Client: The target is a DNA-binding protein from an Actinomycetota bacterium, possibly just one domain of it.

Target sequence: MRRRGTEVADTRPALLCGGEPVAIAEVLPRRRVVVLGQVTHMRARPTDGIPSLAVTISDGTGAVTAVWTGRRAIGGITLGRRLAVEGVGRLVGDRLEFTNPSYELQP

Starting antibody Fv, numbered sequentially along each chain: VH: EVQLVESGGGLVQPGGSLRLSCAASGFTFNSYAIHWVRQAPGKGLEWVAYITGFGGYTSYADSVKGRFTISADTSKNTAYLQMNSLRAEDTAVYYCARNGSYESSGRLLYFEYWGQGTLVTVSS VL: DIQMTQSPSSLSASVGDRVTITCRASQSINNYLAWYQQKPGKAPKLLIYSASTLQSGVPSRFSGSRSGTDFTLTISSLQPEDFATYYCQQYYSARSTTFGQGTKVEIK

Consultant: Every structure and effect here comes from computational prediction rather than measurement.

Client: The first trial is H:G55P, with H: and L: marking the antibody's heavy and light chains and target residues left unprefixed. This CDR-H2 glycine hydrogen-bonds to R12 through its backbone. What's the mutation likely to do to binding?

Consultant: Likely enhance it, so this becomes the current lead. Proline gives up that bond and rests against L36 and D59, while H:F54 leaves D59 and L:A94 reaches E26. The ring may add contact surface and steady the loop.

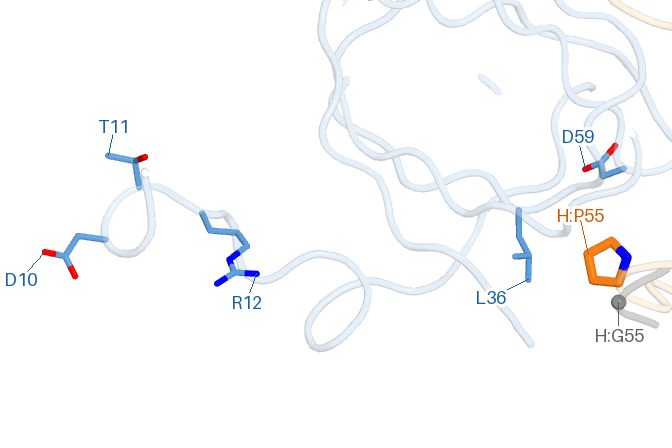
H:G55P near R12, L36 and D59, with the old side chain gray, the new one orange and target residues blue. These views use one predicted model apiece and draw its polar contacts as dashes; the text follows the consensus of the predictions, so the two can differ.

Client: Next door, H:F54 lies against L36, G37, Q38 and R82. Is H:F54Y predicted to be a stronger or weaker binder than the current lead?

Consultant: Neither, about on par, so phenylalanine stays. Tyrosine keeps these contacts except Q38, and its hydroxyl seems to add nothing useful.

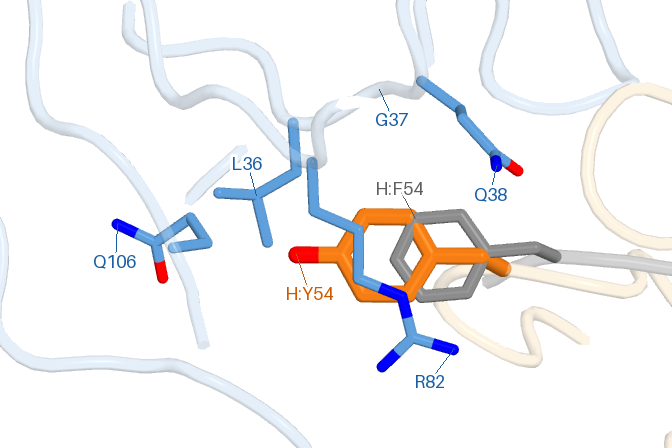
H:F54Y with target L36, G37, Q38 and R82.

Client: H:T52, also in CDR-H2, sits against D59 and G60. With H:T52L, is the binder expected to become less sticky?

Consultant: Yes, far less sticky in the prediction, so threonine stays. Leucine touches the same residues and T61 too, but more contact need not mean a better fit. It probably crowds this target loop and puts a greasy group beside charged D59.

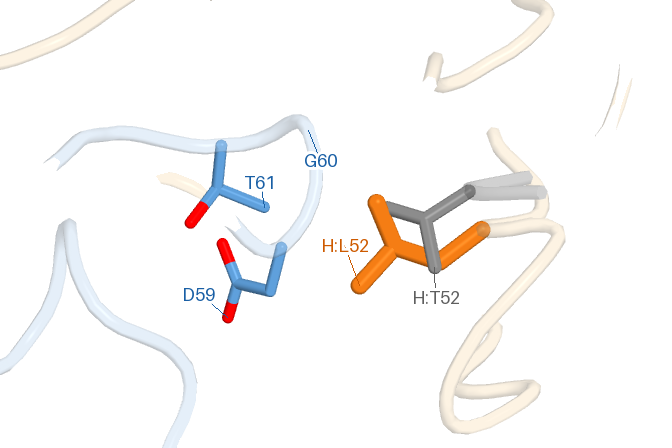
H:T52L with target D59, G60 and T61.

Client: In the same CDR, H:Y57 contacts A23 and D59. Does H:Y57L give better predicted affinity than the current lead has?

Consultant: No, about equal, and it isn't kept. Leucine holds on to A23 but loses D59, which suggests a nonaromatic side chain can cover enough of this surface.

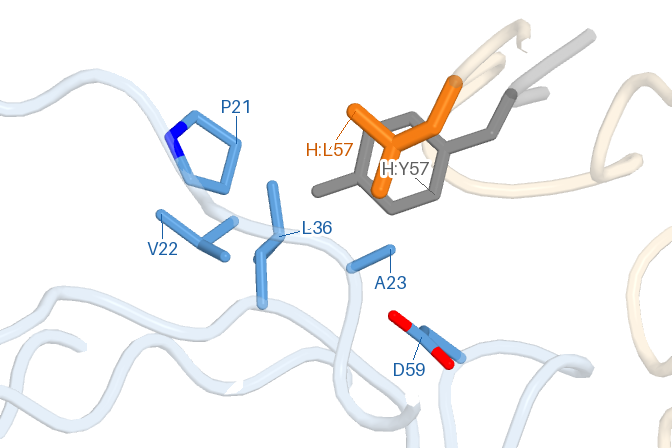
H:Y57L with target A23, D59 and nearby residues.

Client: In CDR-H3, H:E103 only grazes target H41. Is H:E103H modelled to bind more tightly than the current lead?

Consultant: No, just as tightly, so the lead is unchanged. Histidine finds no lasting contact, and the glutamate apparently has little to lose in this design.

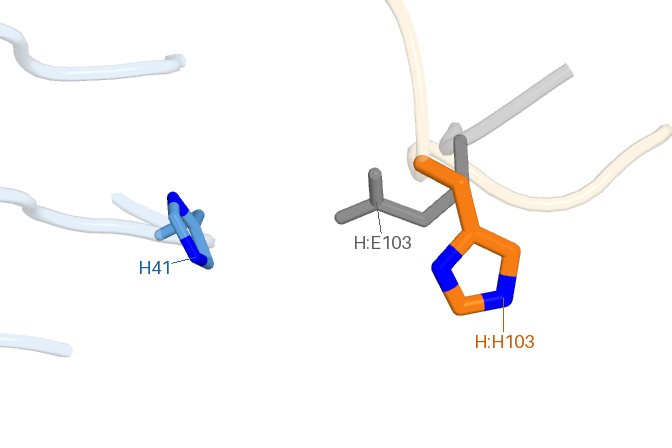
H:E103H beside target H41.

Client: What is H:E103P, replacing that same lightly touching glutamate, likely to do to binding?

Consultant: Likely nothing, and it isn't adopted. Proline makes no stable contact either. H:S105 gains a hydrogen bond to the backbone of target L96, without evident benefit.

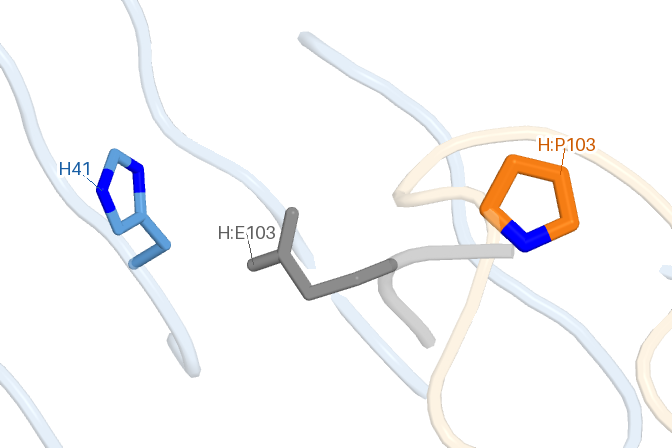
H:E103P beside target H41.

Client: Its neighbor H:Y102 leans on T40. Should we expect H:Y102Q to be a stronger or weaker binder?

Consultant: Neither, it is predicted to match the current lead, which stands. Glutamine also reaches T40, so the aromatic ring appears dispensable.

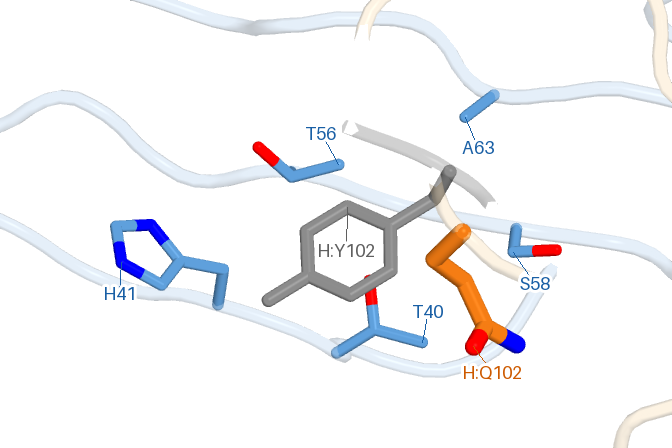
H:Y102Q with target T40, S58, A63 and nearby residues.

Client: In CDR-L3, L:R95 just brushes E26 in the current lead. Does L:R95G make the binder less sticky in the prediction?

Consultant: No, equally sticky, and arginine stays. Glycine hydrogen-bonds to E26 through its backbone. Despite the opposite charges, the arginine seems to gain little from E26.

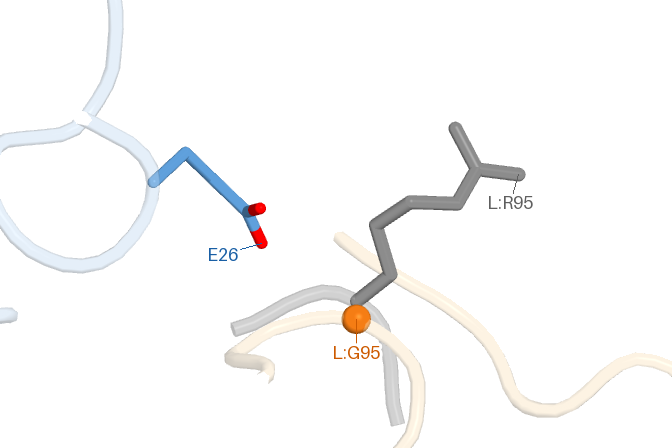
L:R95G beside target E26.

Client: H:N99, in CDR-H3, hydrogen-bonds to the backbone of G60. Does H:N99Q improve predicted affinity?

Consultant: No, it gives poorer predicted affinity and is dropped. Glutamine still touches G60, but the hydrogen bond is gone. The extra methylene probably carries the amide past the spot where it can bond.

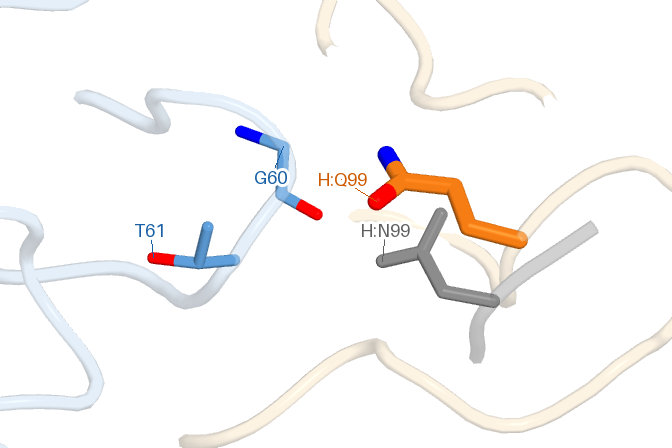
H:N99Q with target G60 and T61.

Client: L:T97, in CDR-L3, has no consistent contact with the target. Is L:T97L expected to bind more tightly than the current lead?

Consultant: Yes, more tightly by prediction, and it joins H:G55P in the lead. Leucine makes no consistent contact either, but CDR-H3 gains hydrogen bonds: the backbones of H:Y102 and H:S105 to target R95, and H:S105 to D94. Leucine may help position that loop, though its own contacts don't explain the gain.

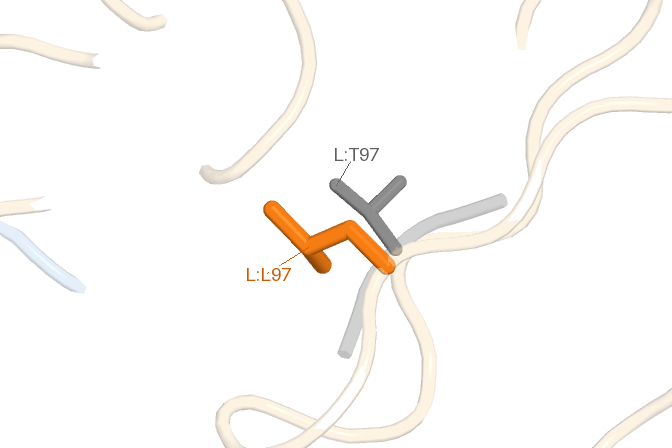
L:T97L, with no target residue close enough to draw.

Client: H:Y102 now touches T40 and S58, besides that backbone bond to target R95. What's H:Y102D likely to do to binding?

Consultant: Likely strengthen it, and it is carried into the current lead. Aspartate itself has no lasting contact, and the hydrogen bonds from H:S105 and H:G106 to target D94 and R95 disappear. However, H:E103 now hydrogen-bonds to T40 and nestles against T40 and A63. The loop seems to rearrange to bring in this neighbor. Losing the ring can't be the whole reason, since glutamine gave no gain in an earlier lead.

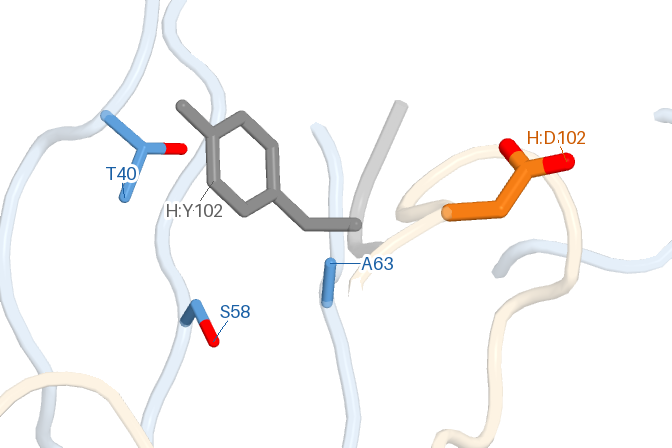
H:Y102D with target T40, S58 and A63.

Client: H:L108, in CDR-H3, covers T61 and G62 and forms a backbone-to-backbone hydrogen bond with T61. Is H:L108G predicted to be stronger or weaker than the current lead?

Consultant: Weaker, so leucine stays. The backbone bond survives, but the side-chain contacts vanish and H:E103 loses T40 and A63. New contacts from H:S31 to S58, H:A33 to G60 and H:T52 to D59 don't compensate. Leucine probably both fills space and braces the loop.

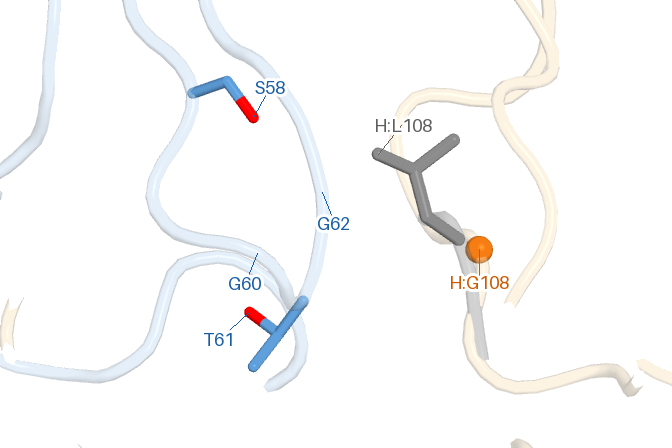
H:L108G with target S58, G60, T61 and G62.

Client: Back to H:F54, still against L36, G37, Q38 and R82. Would H:F54L be modelled as less sticky?

Consultant: No, about as sticky, and the lead stands. Leucine only skims D59 and R82. Together with the tyrosine result, this suggests the ring matters less than its contacts imply.

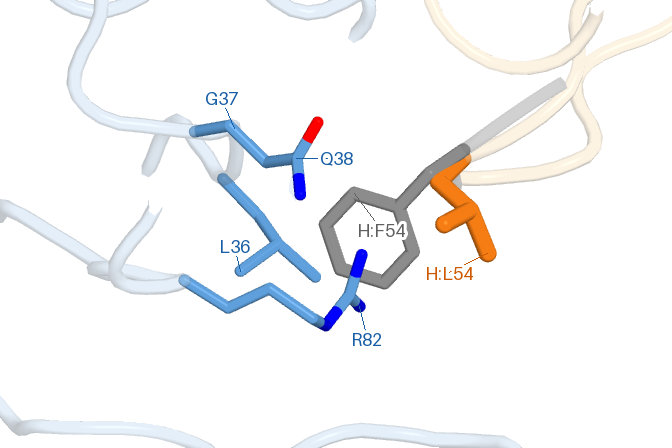
H:F54L with target L36, G37, Q38 and R82.

Client: H:Y57 currently touches R12, A23 and D59. Does H:Y57G bring better predicted affinity?

Consultant: No, poorer, so tyrosine is retained. Glycine has no steady hold on the target. Since leucine was tolerated earlier, the position probably needs some bulk, though glycine may also loosen the loop.

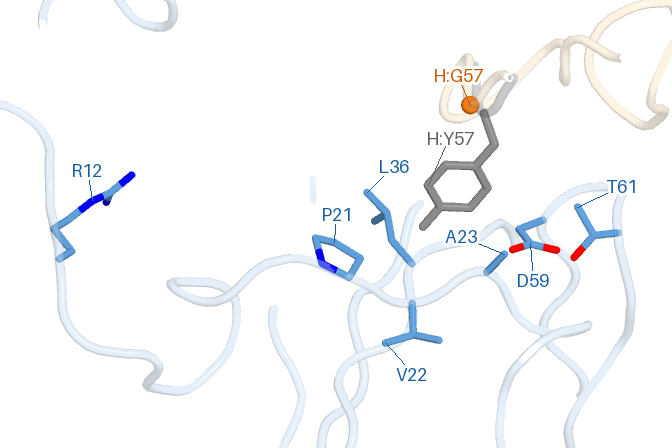
H:Y57G with target R12, A23, D59 and nearby residues.

Client: H:N30, in CDR-H1, lightly touches Q38 and R82. Is H:N30S predicted to bind more tightly?

Consultant: No, just as tightly, and it isn't kept. Serine merely grazes Q38, so either small polar residue seems adequate at this edge.

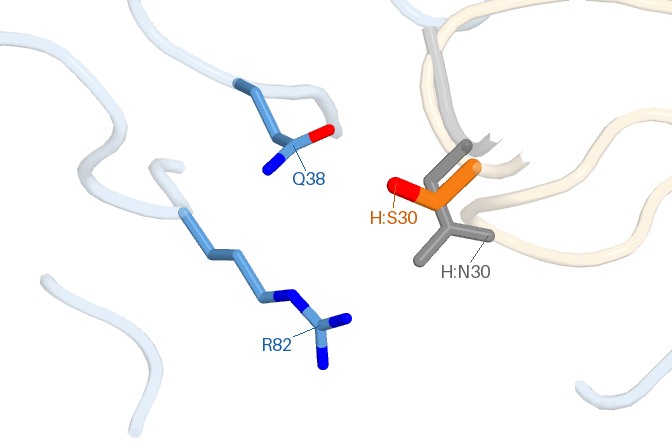
H:N30S with target Q38 and R82.

Client: H:P55 rests on L36 and D59. What is reverting it with H:P55G likely to do to binding?

Consultant: Likely very little, and proline stays. Glycine makes no lasting contact and H:T52 loses G60, while H:F54 regains D59. Proline's earlier advantage may depend on context, with the later mutations making it less important.

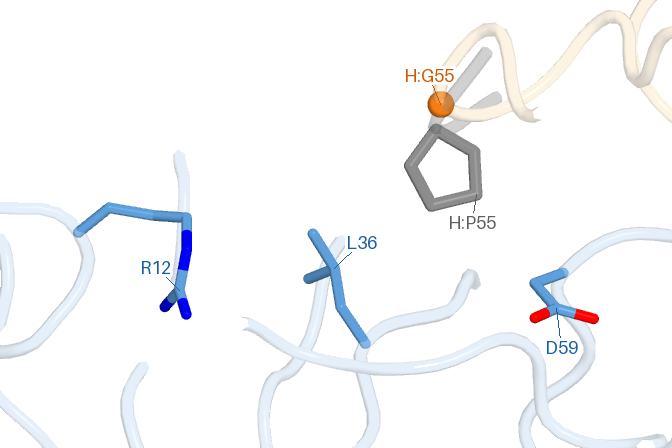
H:P55G with target R12, L36 and D59.

Client: In this lead, L:R95 lies against E26 and forms a salt bridge with it. Is L:R95A a stronger or weaker binder in the prediction?

Consultant: Neither, about level, so arginine remains. Alanine hardly reaches E26. This agrees with the glycine result, perhaps because water competes for both charges and the bridge is worth little.

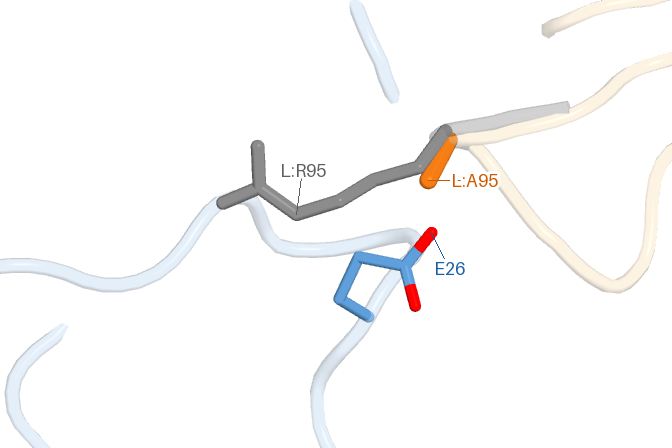
L:R95A beside target E26.

Client: H:L109, in CDR-H3, sits against T61. With H:L109Y, is the binder expected to become less sticky?

Consultant: Yes, less sticky by prediction, so leucine stays. Tyrosine still touches T61, but H:Y50 loses T61 and H:T52 loses G60. The larger ring probably nudges the target loop away from CDR-H2.

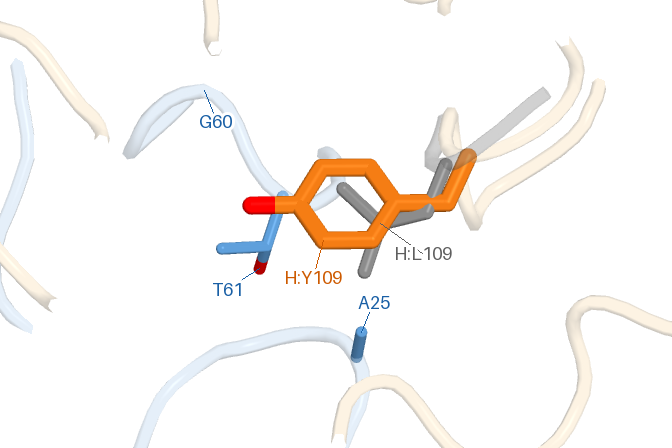
H:L109Y with target A25, G60 and T61.

Client: Which design comes out best overall?

Consultant: The one carrying H:G55P/H:Y102D/L:T97L. It is predicted to bind far better than the start, with a confidently modelled interface.

Final sequence: VH: EVQLVESGGGLVQPGGSLRLSCAASGFTFNSYAIHWVRQAPGKGLEWVAYITGFPGYTSYADSVKGRFTISADTSKNTAYLQMNSLRAEDTAVYYCARNGSDESSGRLLYFEYWGQGTLVTVSS VL: DIQMTQSPSSLSASVGDRVTITCRASQSINNYLAWYQQKPGKAPKLLIYSASTLQSGVPSRFSGSRSGTDFTLTISSLQPEDFATYYCQQYYSARSLTFGQGTKVEIK

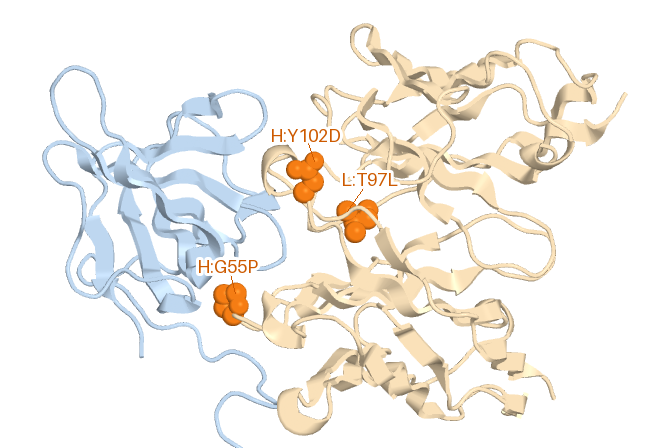
The final complex, with the target pale blue, the binder pale orange and side chains that differ from the start as orange spheres.

Client: So what does this target want from a binder?

Consultant: The predictions chiefly favor a close fit around the target's D59 to G62 loop. That means a small side chain like threonine at H:52, asparagine at H:99 to bond with the G60 backbone, and leucines at H:108 and H:109 against T61. H:57 needs some bulk near A23, with tyrosine or leucine serving.

They also favor aspartate at H:102 and leucine at L:97, both apparently acting through CDR-H3, and proline at H:55, though its benefit fades later. H:30, H:54 and L:95 tolerate the substitutions tried. So does H:103, but only tested before it engages T40. The hydrogen bonds from H:G106 to A63 and from H:R107 to the A25 and V27 backbones go untested, so their worth is unknown.

The changes to avoid, on these predictions, are added bulk at H:52 above all, a longer amide at H:99, a large ring at H:109, and glycine at H:57 or H:108.